The starting design was a 67-residue minibinder that laid two helices and their connecting loop against a SnoaL-like domain-containing protein from Actinomycetes. All structures and binding effects described here were computed, and none was measured.

Target sequence: MDGMVATLATDVELVSPISGRMVFRGRDDLRVLLAAIYGSLRELKWADAVGDATVAVAVSEGNVAGIRITDALVFDLDESGQIRRLRPHLRPLLAIIVFTAMLGPKMARHLGVVRRALSRP

Starting binder sequence: MAPLSKRERIERQRRLLRIAELLLRFAEGLRKENGPKGAYDDDGIADVREFVRRQREALEAIEAAPQ

Co-folded model of the target and the binder:
């Protein structure tokens, strides 16, 4: 896991696309979360990317259980160029519902990760 | 609005290339984590690599252009 985790700052955050109160923090929790997220998505391809030294946006399309989903994923970068914050912006609603339903069982093995994300507004 | 100088265009394009390379490392790391049946299959990784190649080619074009 050192490849993906190496792109993340030690204090990395991911802001839930469902609620701004749910924020996942730290490389260890994000390793678990990102593996679950990108283990549930299929056929992800980039539509576009833009950015500068402090922020990048990657627009991608894929599917979850065959239902099309799109993401405008914002990467906030730190001074060393590592990812300090991920802010997903997903659509459409049906895809989000299906995606959440797929993530639930995967994250059930990692309730500490979920609890920590909810306990720090 | 004043057009960017050649030096400014090079610097802007280098930043875009660095971002593309970071995102490729991110995608490749996830491919290792989740295997070929995860989000980034072979076509997906090729797509990200092609994006990086285009940014590199854009930089070369700016470097070769007259002011």
């Amino acid at each position: 896991m050192d490849g993906m985790v190496a792109t993340l700052a030690t204090d990395v955050e991911l802001v839930s696309p469902i609620s701004g109160r749910m924020v996942f923090r730290g490389r260890d929790d994000l390793r678990v979360l990102l593996a679950a997220i990108y283990g549930s998505l299929r056929e992800l391809k980039w539509a576009d990317a833009v950015g500068d030294a402090t922020v990048a946006v990657a627009v991608s399309e894929g599917n979850v259980a065959g239902i099309r989903i799109t993401d405008a994923l914002v990467f906030d970068l730190d001074e060393s160029g590592q990812i300090r914050r991920l802010r997903p912006h997903l659509r459409p609603l049906l895809a989000i519902i299906v995606f959440t339903a797929m993530l639930g069982p995967k994250m059930a093995r990692h309730l500490g990760v979920v609890r920590r994300a909810l306990s720090r507004p | 609005m004043a057009p960017l100088s050649k030096r400014e265009r090079i610097e802007r394009q280098r930043r875009l290339l660095r971002i593309a390379e970071l995102l490729l490392r991110f995608a490749e790391g996830l491919r290792k984590e989740n295997g070929p049946k995860g989000a980034y299959d072979d076509d997906g990784i090729a797509d990200v690599r092609e994006f990086v190649r285009r940014q590199r080619e854009a930089l070369e074009a700016i470097e070769a252009a007259p002011q």

Along binder helix 1, R15 and I19 sat by target residues G51 to A56, L22 met target T7, and L23 met target W46 and F75. Binder F26 and L30 shared a hydrophobic patch around target M4, L34 and Y38. In the binder loop, A39 hydrogen-bonded to the target backbone and Y40 leaned on target Y38 and L44. From helix 2, V48 and F51 rested against target W46. Each mutant carried one swap in the binder and was compared with the baseline, the best design up to that point.

## A39L

The verdict on the loop swap A39L was a severely impaired binder in the prediction. Alanine had nestled against target Y38, L41 and L44, forming backbone hydrogen bonds with these and E43. The leucine mutant could not be placed reliably, probably because such a close backbone approach left no room for a larger side chain.

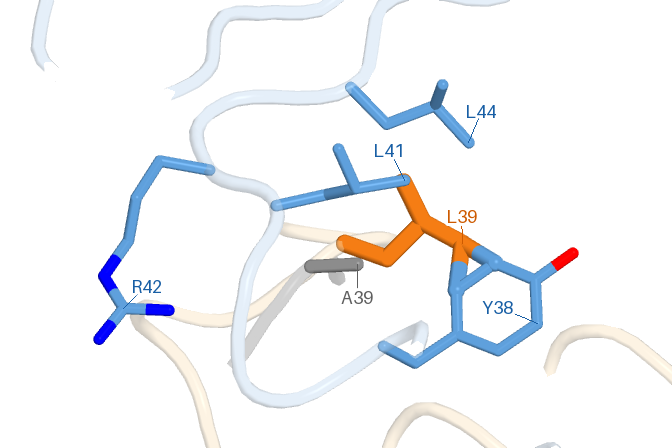
A39L beside target Y38, L41, R42 and L44, with the old side chain in gray, the new one in orange and target residues in blue. These views use one predicted model apiece and draw its polar contacts as dashes; the text counts only contacts that most of the models share.

## F26Y

The main point about F26Y, in helix 1, was that it left the predicted interaction about the same. Tyrosine retained the contacts with target M4, Y38, F75 and I83, gained a hydrogen bond to Y38 and lost L34. The gain and loss may have offset each other, and phenylalanine was kept.

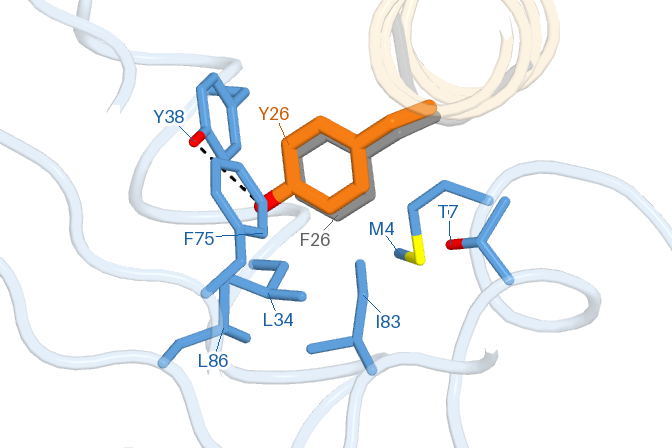
F26Y among target M4, L34, Y38, F75 and I83.

## R15H

For R15H, predicted binding was up. Arginine at this helix 1 position had touched target A53, whereas histidine lay against both D52 and A53, and binder L23 also reached target A58. The compact ring may have fitted this target loop more closely in this particular design. The mutant became the baseline.

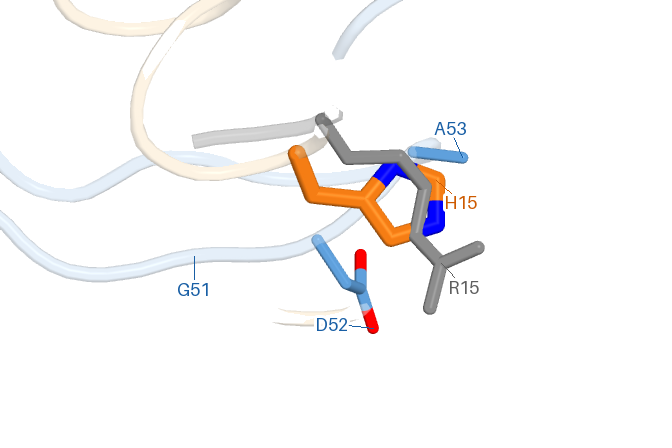
R15H beside target G51, D52 and A53.

## N34F

The N34F mutant was predicted to be an impaired binder. At the end of helix 1, asparagine had hydrogen-bonded to the backbone of target A35 and Y38. Phenylalanine touched these residues and G39 but could not supply such bonds, and binder E33 lost a salt bridge to target R31. Added nonpolar contact apparently did not repay the polar losses.

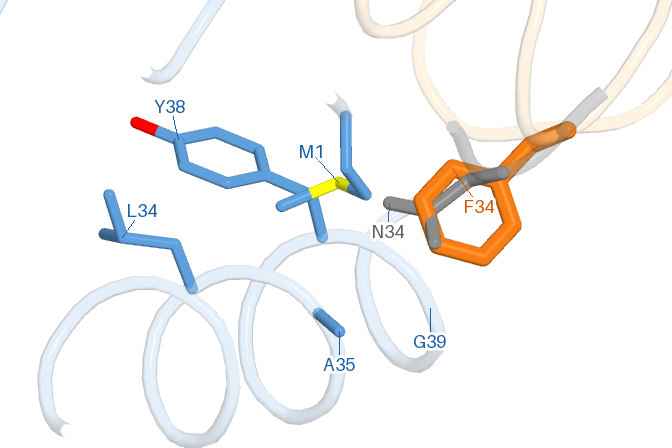
N34F near target L34, A35, Y38 and G39.

## V48A

The helix 2 swap V48A left the modelled interaction essentially unchanged. Valine had rested against target W46, which the shorter alanine only grazed. That contact seemed to contribute little, and the baseline stood.

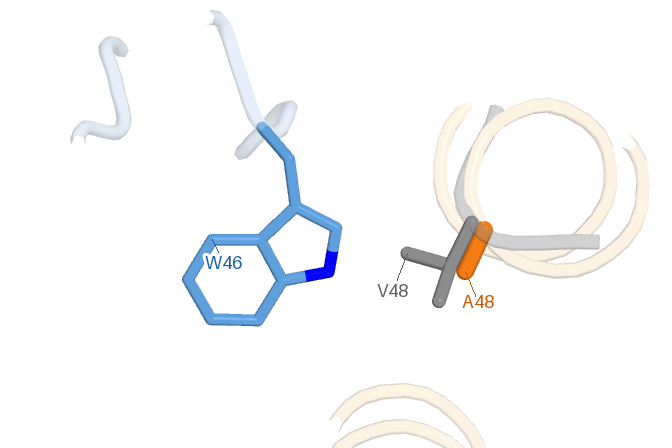
V48A next to target W46.

## L22F

With L22F, computed binding was sharply down. Leucine had fitted against target T7 and I83 from helix 1, while the mutant yielded no dependable bound arrangement. Both side chains are hydrophobic, so the likely difficulty was the size and rigidity of the ring.

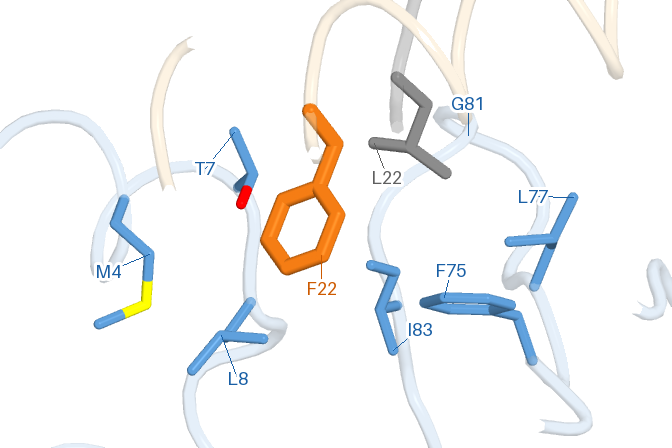
L22F among target T7, L8, L77 and I83.

## Y40Q

The prediction for Y40Q was a poorer binder. The loop tyrosine had lain against target Y38, L44 and W46, whereas glutamine hydrogen-bonded to W46 and the backbone of L44. Binder L23 also lost target F75, and binder F26 and L30 lost target L34. This surface appeared to prefer a broad aromatic face to additional hydrogen bonds.

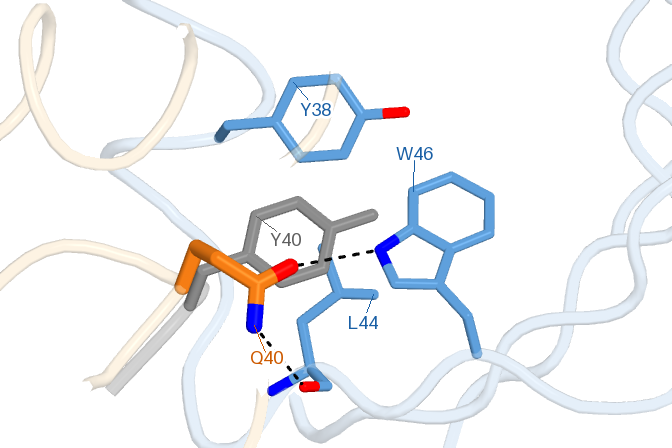
Y40Q beside target Y38, L44 and W46.

## A39L on the R15H baseline

Repeated with binder H15 in place, A39L again greatly weakened the predicted interaction. The close fit of alanine against target Y38, L41 and L44 gave way to a complex too uncertain to interpret, consistent with the same shortage of space.

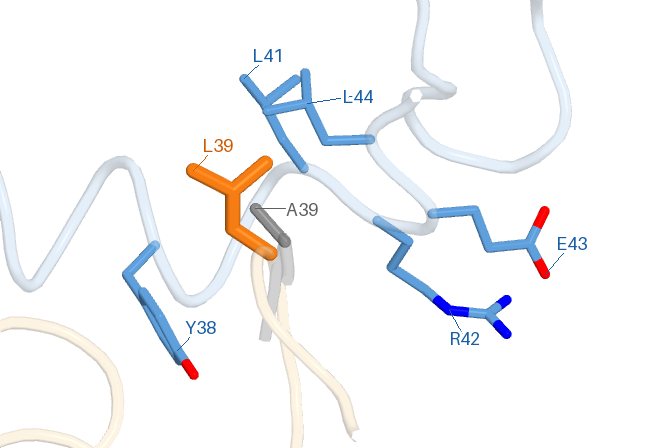
A39L near target Y38, L41, R42, E43 and L44.

## L23I

For L23I, in helix 1, expected binding was down. Leucine had reached target W46, A58 and F75, but isoleucine kept only W46. Although the two are equal in size, isoleucine branches closer to the backbone and probably could not fill the same space.

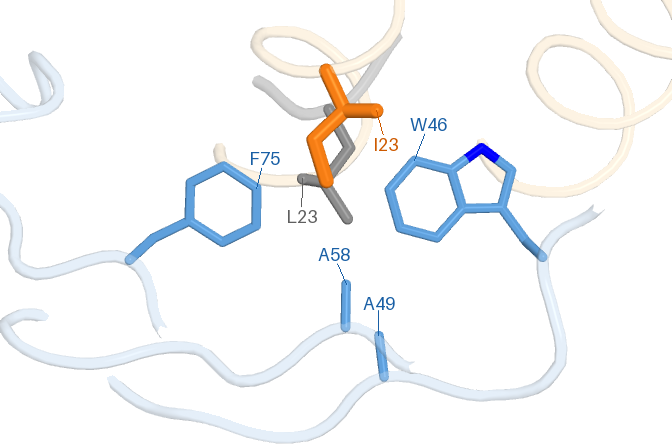
L23I among target W46, A49, A58 and F75.

## D41H

The verdict on D41H was a much weaker predicted binder. The loop aspartate had only brushed target E43 and K45, and histidine made no consistent contact, so direct contacts hardly explained the size of the drop. Binder A39 lost its backbone bond to target E43, and some helix 1 contacts disappeared, suggesting an indirect effect through loop shape.

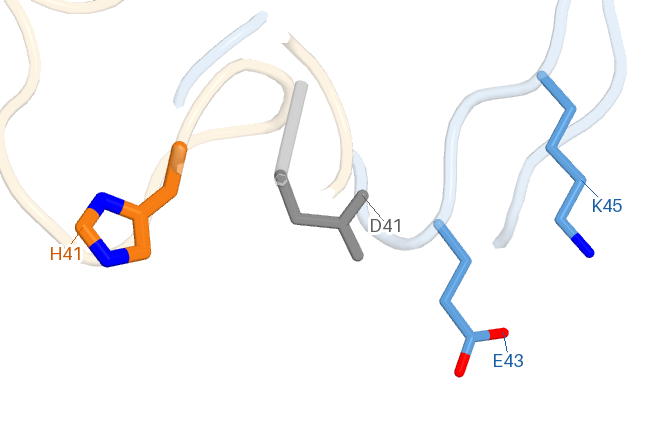
D41H near target E43 and K45.

## K37P

The loop swap K37P strongly weakened the modelled interaction. The lysine backbone had hydrogen-bonded to target R42, whereas proline merely skimmed target Y38. The binder shifted, gaining contacts at target A35, K45 and W46 but losing others at G51, A58 and I83. Proline restricts backbone geometry and may have distorted the loop.

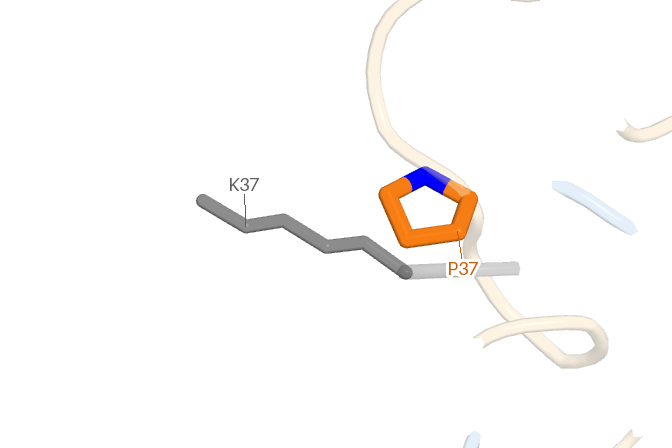
K37P, with no target residue close enough to be drawn.

## L30W

With L30W, predicted binding rose. Leucine had contacted target M4, L34 and Y38 from helix 1. Tryptophan spread across M4, A35, Y38 and G39 and hydrogen-bonded to the backbone of L34, suggesting that the site suited a large ring with a hydrogen-bond donor. The binder also shifted, bringing its L16 onto target A49 and its I19 onto target F75 while giving up some other contacts. R15H/L30W became the baseline.

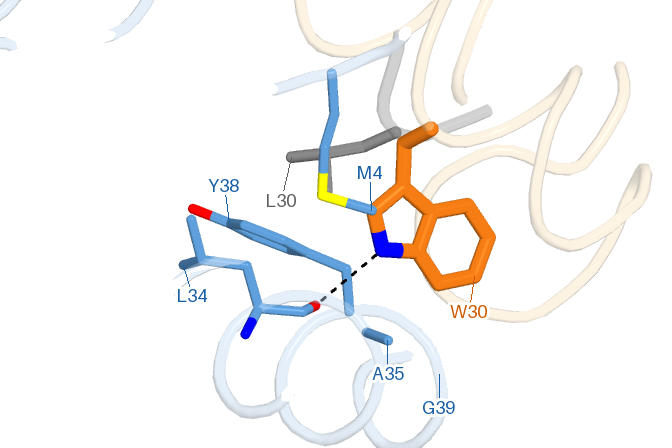
L30W among target M4, L34, A35, Y38 and G39.

## V48E

The V48E mutant was computed to be an equivalent binder. Valine now made only marginal contact with target W46. Glutamate hydrogen-bonded to that residue, but neighboring binder D47 lost its bond to the W46 backbone. As with alanine, the position seemed tolerant, and the swap was not kept.

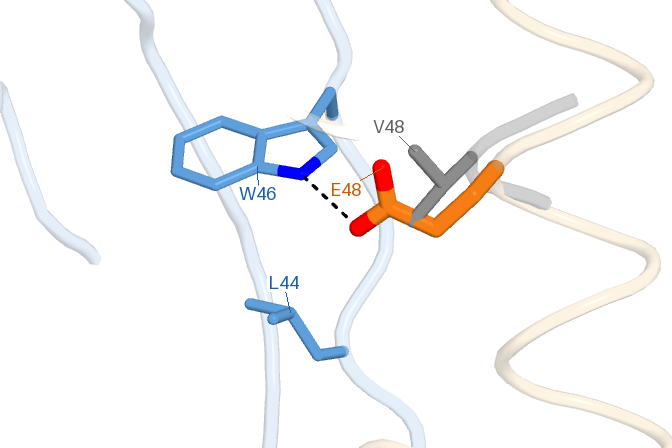
V48E beside target L44 and W46.

## W30M

The main point about W30M was that it greatly weakened the predicted interaction. Methionine touched target M4, L34 and Y38, as leucine had, giving up tryptophan's contacts with A35 and G39 and its bond to the L34 backbone. A flexible hydrophobic chain apparently could not replace the indole ring.

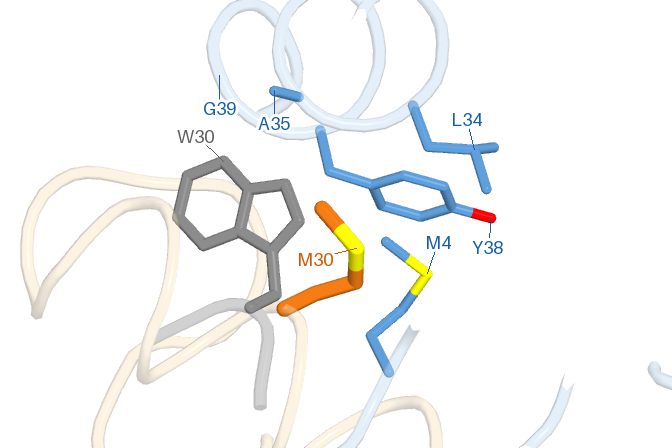
W30M among target M4, L34, A35, Y38 and G39.

## L16R

For L16R, modelled binding was up. From helix 1, leucine had touched A49 and V50 on a target strand. Arginine kept V50 and formed a salt bridge with target D48, while binder I19 settled against target A49 and V50. Its long side chain probably preserved some nonpolar contact while delivering a complementary charge. R15H/L16R/L30W became the baseline.

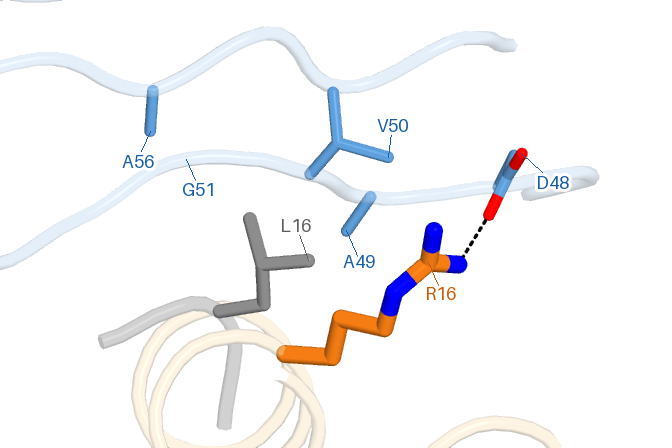
L16R beside target D48, A49, V50 and G51.

## Y40E

The prediction for Y40E was a severely impaired binder. Tyrosine had covered target Y38 and L44, and no trustworthy placement emerged for the mutant. Like glutamine, glutamate removed the ring, and bringing a charge to this largely nonpolar patch may have added to the cost.

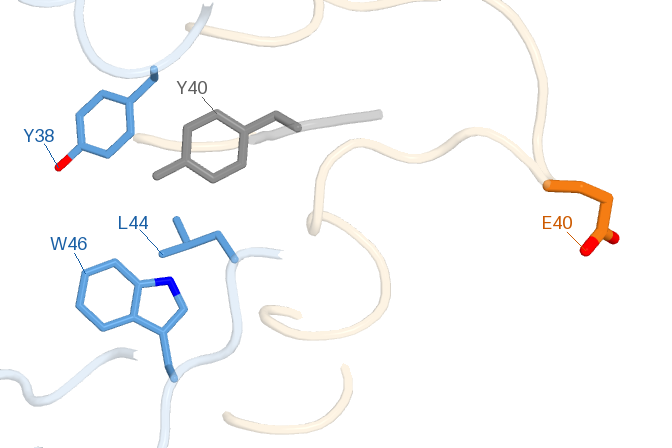
Y40E laid onto the earlier design's pose, beside target Y38, L44 and W46.

## H15R

The reversion H15R left the computed interaction about where it was. Histidine had contacted target G51, D52 and A53, while arginine touched D52 and hydrogen-bonded to the G51 backbone. Arginine had lacked that bond in the starting design, which might explain why histidine no longer held a clear advantage. Histidine was retained.

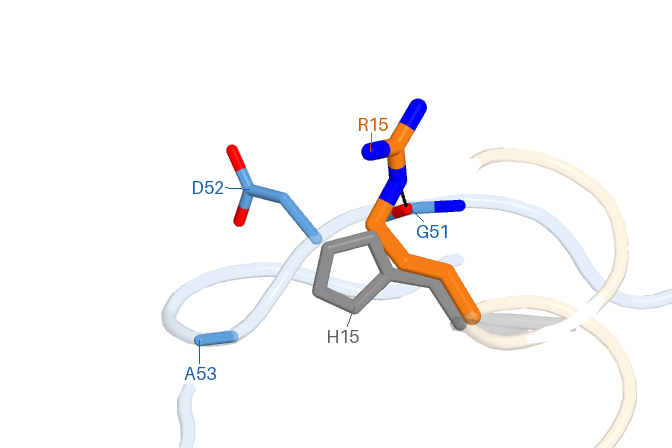
H15R beside target G51, D52 and A53.

## E33A

With E33A, predicted binding was flat. Late in helix 1, glutamate had touched target M4, bonded to its backbone and formed a salt bridge with target R31. Alanine touched only target D2. The contacts did not explain this tolerance, although polar interactions exposed to water often contribute little.

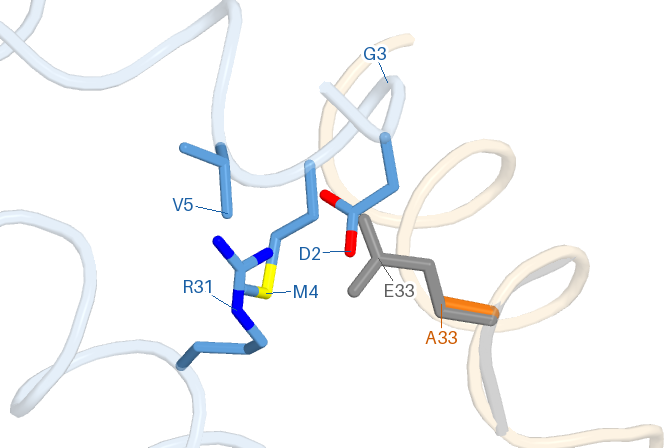
E33A near target D2, M4 and R31.

## The final design and the target's preferences

The best design was R15H/L16R/L30W, which was predicted to bind far better than the start and had a confidently modelled interface.

Final binder sequence: MAPLSKRERIERQRHRLRIAELLLRFAEGWRKENGPKGAYDDDGIADVREFVRRQREALEAIEAAPQ

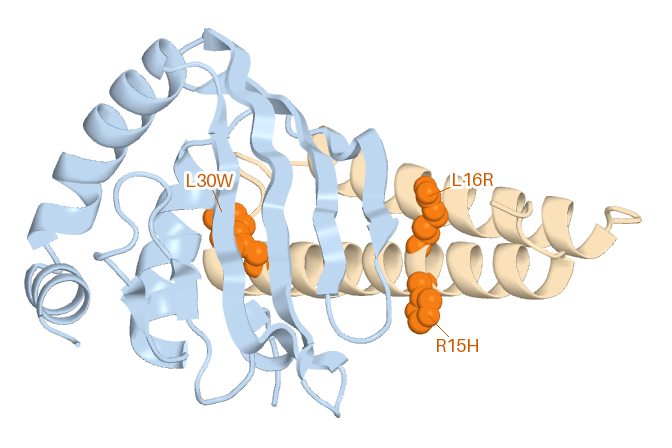
The whole final complex, with the target in pale blue, the binder in pale orange and side chains that differ from the start as orange spheres.

The predictions favored a closely fitted hydrophobic face on binder helix 1, formed by I19, L22, L23, F26 and W30. Leucine was preferred to phenylalanine at 22 and to isoleucine at 23, while either phenylalanine or tyrosine served at 26. Position 30 did best with tryptophan, which covered the target helix around Y38 and bonded to its backbone. At the edge of this face, arginine at 16 complemented target D48, whereas the benefit of histidine at 15 depended on context.

In and beside the binder loop, the predictions favored a hydrogen-bonding asparagine at 34, a small alanine at 39, an aromatic tyrosine at 40 and aspartate at 41. Binder positions 33 and 48 tolerated the swaps tried. The changes to avoid, given their large predicted cost to binding, were extra bulk at 22 or 39, methionine in place of tryptophan at 30, proline at 37, glutamate at 40 and histidine at 41.